Q: What is the target, and where does the binder sit?

A: It is CzrA, an HTH-type transcriptional repressor from Arachnia, possibly just one domain of it. The binder, an antibody Fv, sits on a patch of helices and a short connecting loop. All structures and binding effects here come from computation rather than measurement.

Q: Here is the target sequence: MDGVPAARISDYEPVSALFKALANPVRAAIVHLLSDRERTVGQLVEALGLPQPLVSQHLRVLRGALMVATRRQGQEIWYSVCDQHVAHILGDAMKHTQEGKHDHDH

And the starting antibody: VH: QVQLQQSDAELVKPGASVKISCKASGYTDRIYTIHWVKQKPEQGLEWIGYIFPGIGLTKYNEKFKGKATLTADKSSSTAYMQLNSLTSEDSAVYFCKMNITYYWGQGTTLTVSS VL: DIVMTQSQKFMSTSLGNRVSVTCKASQNVGSNVAWFQQKPGQSPKTLIYSADRRNSGVPDRFTGSGSGTDFTLTINNVQSEDLAEYFCQQYYGYVFTFGGGTKLEIK

Predicted starting complex, target first:
């Protein structure tokens, strides 16, 4: 008997949590900025031009959703995407929305 | 090289509205905010608010709510600030600036004749 | 709102000297402070961000220091082109605020 278990709704909960974390444009922008290199909170504030408490709160949400990781170096905390899957998911989503742009931008 | 080009000086009557533009050029990264700053002689600098053109997020200094409206056209990389119900207290130089550390625009002088 | 106070409105110095411009925040802003230089008739120019990081193209004689509530812009070996007004700004709060400015003059 070659049993592949039927998918359960609970199998999709981690995937749903990932997309809920990206369902905010500021958080998507943060993940995009972290896709090519590590950055500190200060560097993200600088690149986004947003208040630090706002950026820090979004980073907390992304970290809790396991989309970003931290490492400490000296007095600074460096943020990065957890892995290349996160970067590819966002990259593919951005490509998809750009390819559909004709249908919605006129 | 990144440049912020603002629209020309304006001379307007009290009660009118004006729309000041700020066009970003030479910037390849589309993730940025445009901040607006008011400068009157002898009164220093006041932050008006920001717009995040890529996502349309705005935030205003409470002092300028109802006075200023921030918009953007991301396809042309242009941000706008509309100032309503103008009085002589609105006469100032208005700057746009990109993010925290990037460029300032050249300024737009607004004169409200009274 | 977070008040940024530059207690020295005017400073006078000689070429080659070291000057320090101070800025105090009414509450802890971490390192979220920028310094700007504005020459007469010109737009501001960003010198320092994150309290102590020099913006691209800014001479190394400009240094920033401090965190929390007390911040300093230090200009070593003052040059004639450094004659300007200097402003601090905090970007920690949801409303950004500037210091009142410090005008630097040469005797």
């Amino acid at each position: 008997m070659d049993g592949v278990p039927a998918a359960r709704i609970s199998d999709y909960e981690p995937v749903s949590a990932l997309f809920k974390a990206l369902a905010n444009p500021v958080r998507a922008a943060i993940v995009h900025l972290l896709s090519d290199r590590e950055r500190t909170v200060g560097q993200l504030v600088e690149a986004l031009g947003l208040p630090q408490p706002l950026v820090s709160q979004h980073l907390r949400v992304l970290r809790g959703a396991l989309m970003v990781a931290t490492r400490r170096q000296g007095q600074e905390i460096w943020y990065s995407v957890c892995d290349q899957h996160v970067a590819h998911i966002l990259g593919d989503a951005m490509k998809h929305t750009q390819e559909g742009k004709h249908d919605h931008d006129h | 090289q990144v440049q912020l080009q603002q629209s020309d000086a304006e001379l307007v009557k009290p009660g009118a509205s004006v729309k000041i533009s700020c066009k970003a050029s030479g910037y390849t990264d589309r993730i940025y905010t445009i901040h607006w700053v008011k400068q009157k002689p002898e009164q220093g600098l006041e932050w008006i608010g920001y717009i995040f053109p890529g996502i349309g997020l705005t935030k205003y200094n409470e002092k300028f709510k109802g006075k200023a409206t921030l918009t953007a056209d991301k396809s042309s990389s242009t941000a706008y600030m509309q100032l309503n119900s103008l009085t002589s207290e609105d006469s100032a130089v208005y700057f746009c600036k990109m993010n925290i550390t990037y460029y300032w625009g050249q300024g737009t002088t607004l004169t409200v004749s009274s | 709102d977070i008040v940024m106070t530059q207690s020295q409105k005017f400073m006078s110095t000689s070429l080659g000297n070291r000057v320090s411009v101070t800025c105090k925040a009414s509450q802890n802003v971490g390192s979220n402070v920028a310094w700007f230089q504005q020459k007469p008739g010109q737009s501001p120019k960003t010198l320092i961000y994150s309290a102590d990081r020099r913006n691209s193209g800014v001479p190394d004689r400009f240094t920033g220091s401090g965190s929390g509530t007390d911040f300093t812009l230090t200009i070593n070996n003052v040059q004639s082109e450094d004659l300007a007004e200097y402003f601090c700004q905090q970007y920690y709060g949801y409303v950004f605020t500037f210091g009142g400015g410090t005008k630097l003059e040469i005797k």

How are residues named?

A: H: marks the heavy chain and L: the light, each numbered sequentially; target residues have no prefix. Each step is compared with the reference, the best design so far.

Q: The first step takes H:Thr101 to Pro and L:Phe96 to His. The threonine has no stable target contact, and the phenylalanine rests on Pro51. What happens?

A: Computed binding goes down, and the pair is dropped. The complex cannot be placed reliably. Proline may strain CDR-H3, but either replacement could be responsible.

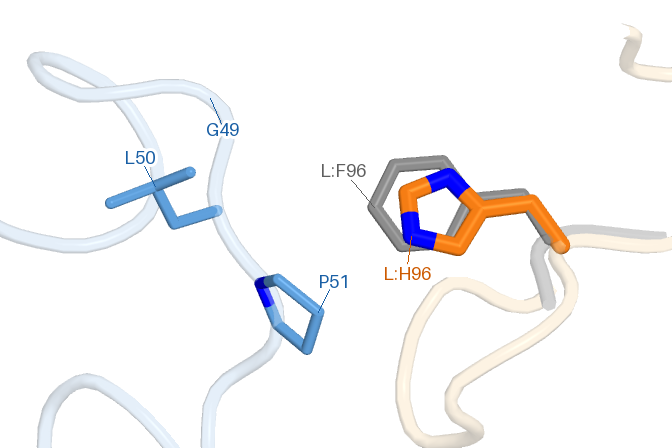
L:Phe96 to His, overlaid on the reference pose near Gly49, Leu50 and Pro51, with the old side chain gray, the new one orange and target residues blue. The close-ups each come from a single predicted structure, whose polar contacts are dashed; the discussion ignores those that don't recur across predictions.

Q: H:Ile55, in CDR-H2, lies against Pro25. What about H:Ile55 to Thr?

A: It is a poorer predicted binder, so isoleucine stays. The pose becomes uncertain. A smaller side chain bearing a hydroxyl probably suits the nonpolar proline ring less well.

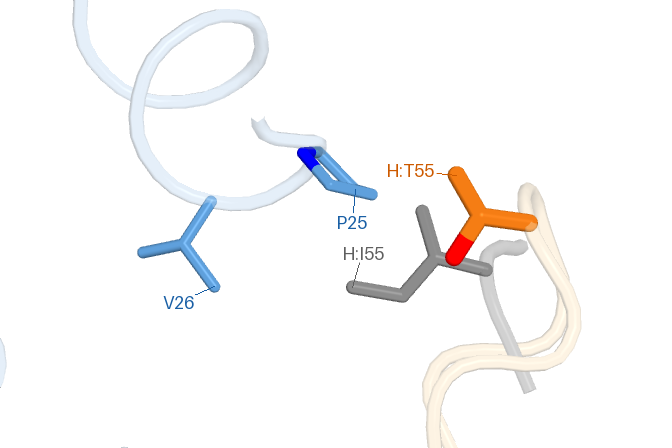
H:Ile55 to Thr beside Pro25 and Val26.

Q: And L:Phe96 to Gln, replacing the CDR-L3 ring that meets Pro51?

A: Predicted affinity increases, and this becomes the reference. Glutamine makes no lasting target contact, and L:Tyr94 loses its packing on Pro53. The contacts do not explain the gain, though the ring is evidently dispensable.

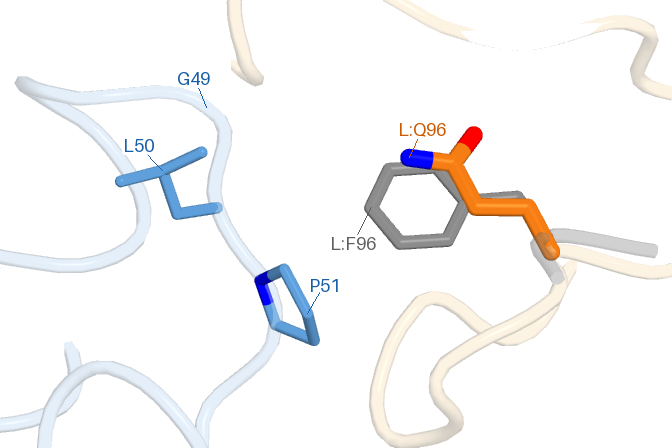
L:Phe96 to Gln near Gly49, Leu50 and Pro51.

Q: Next come H:Ile55 to Val and H:Asn99 to Trp. The isoleucine touches Pro25; the asparagine hydrogen-bonds to the Ala47 backbone and lies against Gly49.

A: The variant is far less likely to bind, by the model, and is discarded. No dependable pose emerges. Tryptophan may be too bulky for a spot against the backbone, although valine's shorter reach could contribute.

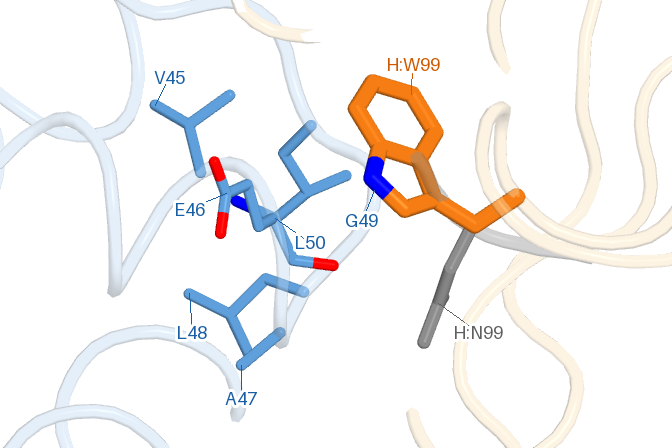
H:Asn99 to Trp beside the target stretch from Val45 to Leu50.

Q: L:Tyr92, in CDR-L3, leans on Pro53. How does L:Tyr92 to His fare?

A: Computed binding goes down sharply, so tyrosine remains. The model cannot settle on a pose. Aromatic rings often pair well with proline, but histidine's may be too small and polar here.

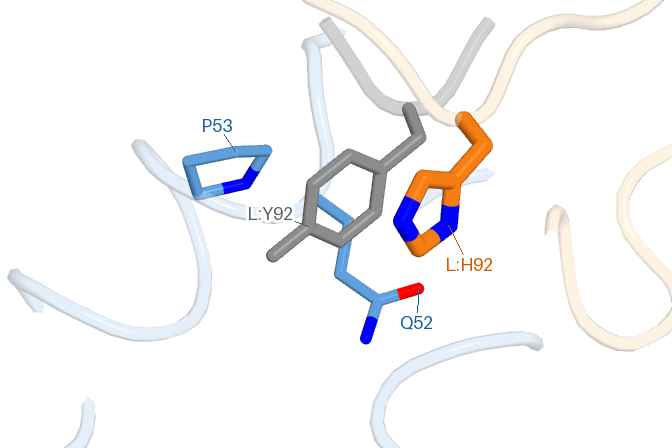
L:Tyr92 to His near Gln52 and Pro53.

Q: What of H:Tyr102 to Arg with L:Val95 to Ser? Neither old residue touches the target consistently.

A: Together they give a better predicted binder, the new reference. H:Arg102 packs against Glu46 and forms a salt bridge with it, while L:Ser95 stays out of contact. H:Ile31 picks up Ala29, H:Phe52 reaches Leu50 and L:Tyr94 meets Pro51, though L:Ser50 loses a hydrogen bond to Glu46. Charge pairing is a plausible cause, but the serine's share is unknown.

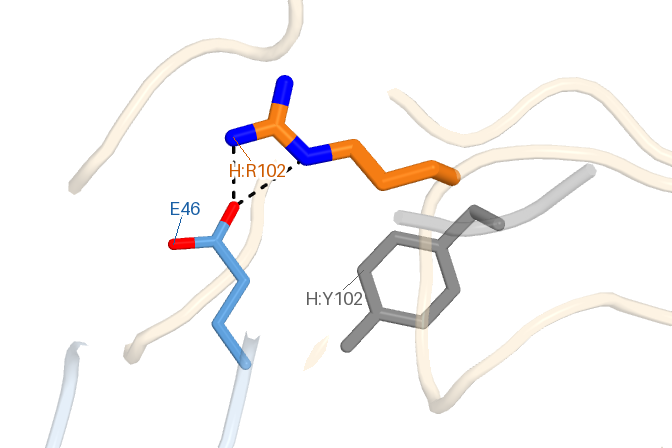
H:Tyr102 to Arg beside Glu46.

Q: Suppose L:Tyr92 to Ala, where the tyrosine still covers Pro53?

A: That is far inferior by the score and is not kept. The binding pose is unresolved. A methyl group presumably cannot supply the surface that the ring lays over the proline.

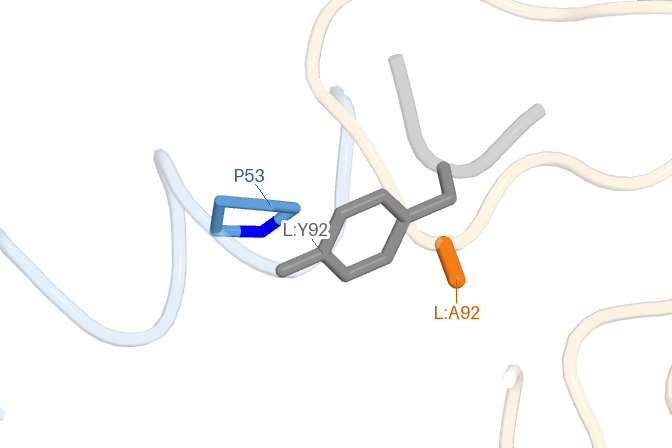
L:Tyr92 to Ala next to Pro53.

Q: H:Tyr50, in CDR-H2, presses on Leu50. What follows from H:Tyr50 to Thr?

A: Predicted affinity decreases, and the reference stands. Threonine falls out of contact, and two hydrogen bonds to the target backbone disappear: H:His35 to Gly49 and H:Asn99 to Glu46. The large ring probably helps seat the loop where its neighbours can bond to it.

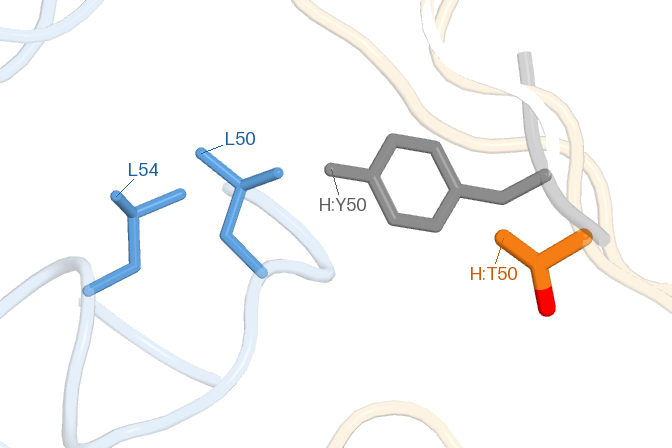
H:Tyr50 to Thr near Leu50 and Leu54.

Q: Now H:Thr101 to Gly and L:Gly30 to Lys, both at positions without a stable target contact?

A: This design is more likely to bind, by the model, and takes over as the reference. H:Gly101 touches nothing on the target, and L:Lys30 only grazes Gln52. H:Asn99 gains packing on Leu48, H:Ile100 trades Gly49 for Glu46, and L:Ser50 regains its bond to Glu46. That glutamate loses its salt bridge with H:Arg102 and its backbone bond with H:Asn99. Glycine may let CDR-H3 resettle, but the two effects cannot be separated.

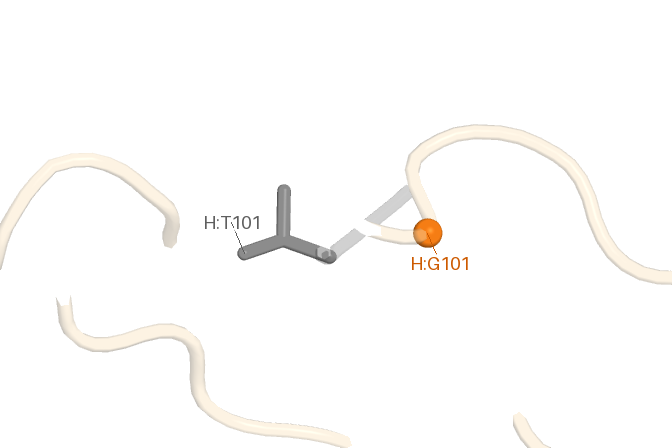
H:Thr101 to Gly, with no target residue close enough to draw.

Q: L:Gly93 just brushes Pro51. What does L:Gly93 to Pro do?

A: It makes a much poorer predicted binder, and glycine stays. No trustworthy pose is found. Proline restricts the backbone and may distort the turn that positions L:Tyr92 and L:Tyr94.

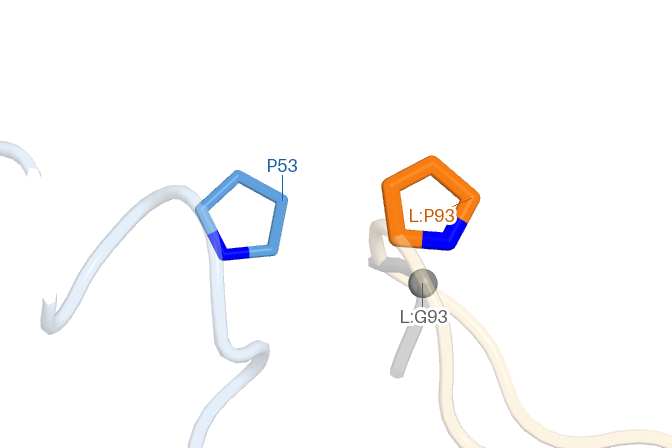
L:Gly93 to Pro near Pro53.

Q: Consider H:Asn99 to Ile with L:Asn32 to His. The former asparagine bonds to the Ala47 backbone and touches Leu48; the latter hydrogen-bonds to Gln52.

A: Predicted affinity decreases steeply, so neither is retained. L:His32 keeps the Gln52 bond and packs on Val45 and Gln52. H:Ile99 lies against Gly49, but its side chain cannot hydrogen-bond. Losing the Ala47 bond is a likely cost, though histidine may also play a part.

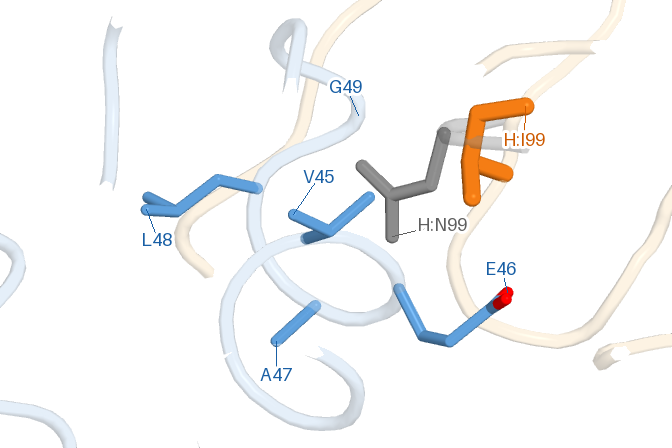
H:Asn99 to Ile beside the target stretch from Val45 to Gly49.

Q: And L:Asn32 to Arg with L:Tyr91 to Gly? The asparagine bonds to Gln52, and the tyrosine sits on Val45.

A: By the score, the pair is greatly inferior and is set aside. L:Arg32 preserves the Gln52 bond and reaches Gly42 and Val45. L:Gly91 only skims Val45, Leu50, Pro51 and Gln52, and L:Ser50 lets go of Glu46. Removing the ring may leave a hollow that arginine cannot make up for.

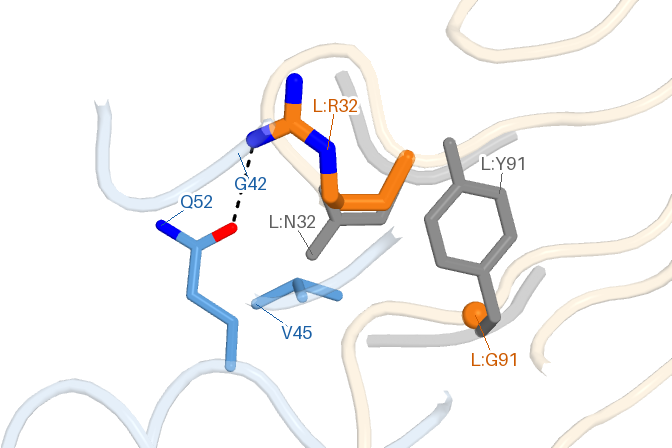
L:Tyr91 to Gly and L:Asn32 to Arg around Gly42, Val45 and Gln52.

Q: What about L:Tyr91 to Leu alone, at that same contact with Val45?

A: Computed binding goes down a long way, and tyrosine is kept. The model offers no reliable placement. Leucine is hydrophobic too, so the position seems to need something more, perhaps tyrosine's flat shape or reach.

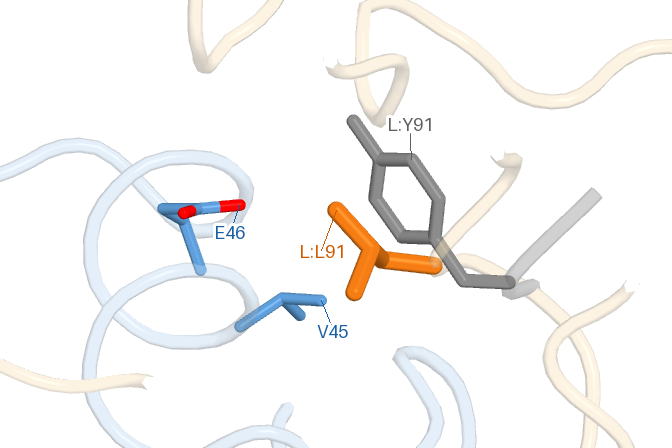
L:Tyr91 to Leu near Val45 and Glu46.

Q: H:His35 hydrogen-bonds to the Gly49 backbone, and L:Gln96 lightly touches the same residue. How do H:His35 to Leu and L:Gln96 to Thr turn out?

A: The result is much less likely to bind, by the model, and the reference holds. Its pose is uncertain. Leucine could leave the target's backbone without a polar partner, but threonine may share the blame.

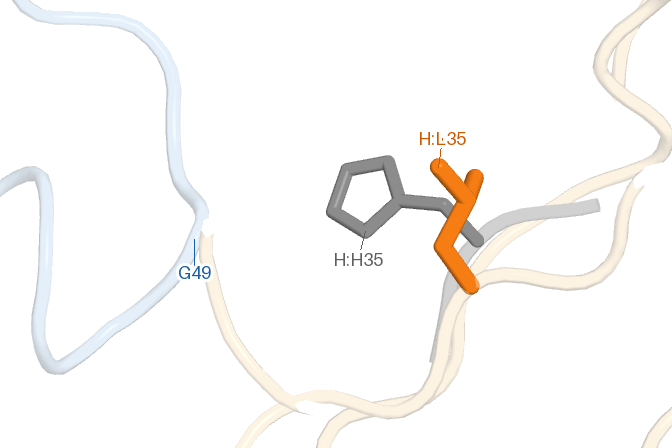
H:His35 to Leu beside Gly49.

Q: L:Tyr92 now packs on Gln52 and Pro53, and its backbone bonds to that of Gln52. What of L:Tyr92 to Asn?

A: It is a poorer predicted binder and is not adopted. The backbone bond survives, but the packing at this position goes. L:Lys30 settles against Gln52, and Glu46 swaps its L:Ser50 bond for the H:Arg102 salt bridge. As with histidine and alanine, the missing tyrosine ring is the likely cost.

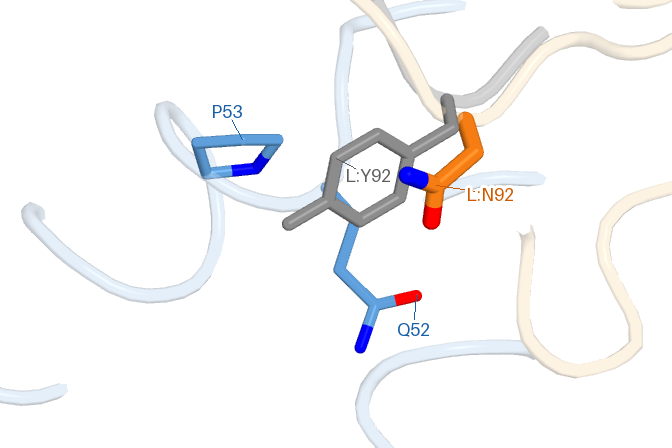
L:Tyr92 to Asn near Gln52 and Pro53.

Q: H:Phe52, in CDR-H2, rests against Leu48. And H:Phe52 to Met?

A: Predicted affinity is about unchanged, so the reference stays. Methionine packs on Leu50 instead, H:Ile31 loses His32 and Leu33, and Glu46 again pairs with H:Arg102 rather than L:Ser50. This leucine surface appears to accept another large hydrophobic side chain.

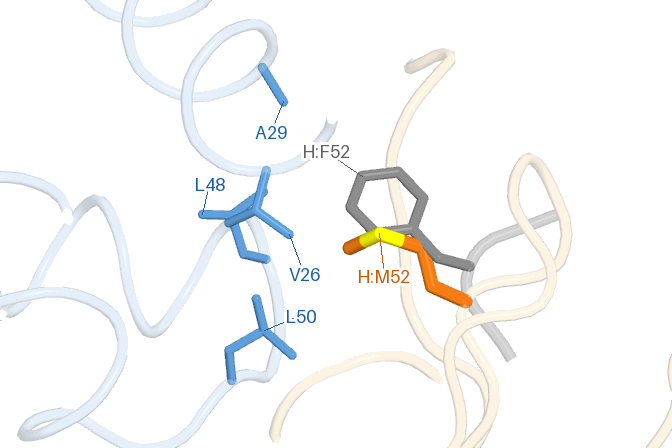
H:Phe52 to Met among Val26, Ala29, Leu48 and Leu50.

Q: Take L:Tyr92 to Pro with L:Tyr94 to Phe. L:Tyr92 has its backbone bond to Gln52 and packs there and on Pro53; L:Tyr94 covers Pro51, Pro53 and Leu54.

A: Computed binding goes down heavily, and both tyrosines remain. The complex has no clear pose. Proline removes both the aromatic ring and the backbone NH, making it the likelier cause, though phenylalanine is untested alone.

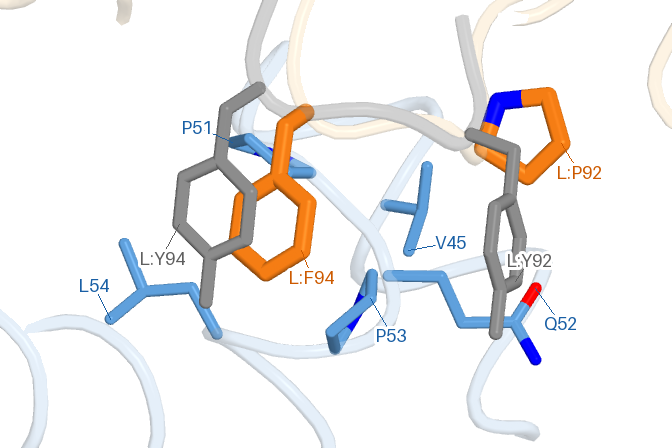
L:Tyr92 to Pro and L:Tyr94 to Phe near Val45 and the stretch from Pro51 to Leu54.

Q: L:Arg53, in CDR-L2, forms a salt bridge with Glu76 in the starting design but has no stable contact in the reference. What does L:Arg53 to Gln bring?

A: The two are roughly level by the score, and arginine stays. Glutamine makes no lasting contact either, while Glu46 once more exchanges L:Ser50 for H:Arg102. The charge at this edge seems to matter little.

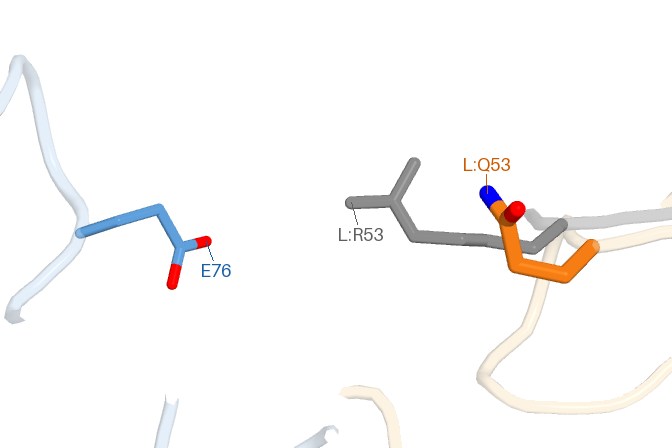
L:Arg53 to Gln near Glu76.

Q: Which design is best overall?

A: The one carrying L:Phe96 to Gln, H:Tyr102 to Arg, L:Val95 to Ser, H:Thr101 to Gly and L:Gly30 to Lys. It is a far better predicted binder than the start, with a confidently modelled interface.

Its sequence is: VH: QVQLQQSDAELVKPGASVKISCKASGYTDRIYTIHWVKQKPEQGLEWIGYIFPGIGLTKYNEKFKGKATLTADKSSSTAYMQLNSLTSEDSAVYFCKMNIGRYWGQGTTLTVSS VL: DIVMTQSQKFMSTSLGNRVSVTCKASQNVKSNVAWFQQKPGQSPKTLIYSADRRNSGVPDRFTGSGSGTDFTLTINNVQSEDLAEYFCQQYYGYSQTFGGGTKLEIK

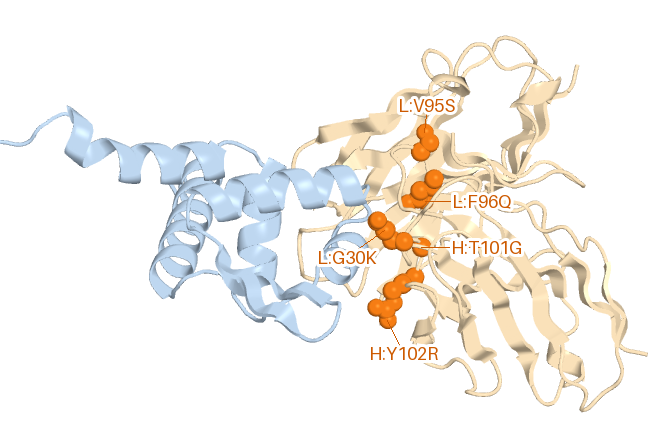
The whole final complex, with the target pale blue, the binder pale orange and side chains that differ from the start as orange spheres.

Q: So what does this target want from a binder?

A: The predictions favor aromatic rings around its protruding loop: L:Tyr91 on Val45, L:Tyr92 on Gln52 and Pro53, and H:Tyr50 on Leu50. L:Tyr94 completes that cover over Pro51, Pro53 and Leu54. Hydrophobic side chains suit the neighbouring surface, with H:Ile55 on Pro25, H:Ile31 on Ala29, His32 and Leu33, and phenylalanine or methionine at H:52.

Polar partners meet the target backbone, H:Asn99 at Ala47, H:Thr33 at Leu48 and H:His35 at Gly49, while L:Asn32 bonds to Gln52. The evidence for keeping these is less direct, since none is replaced alone. Glu46 alternates between L:Ser50 and H:Arg102, and neither pairing looks essential.

The predicted gains come from positions with little direct contact in the final design, including glutamine in place of phenylalanine at L:96. The predictions disfavor shrinking the contacting tyrosines, making H:55 polar, or putting proline into the CDR-L3 turn.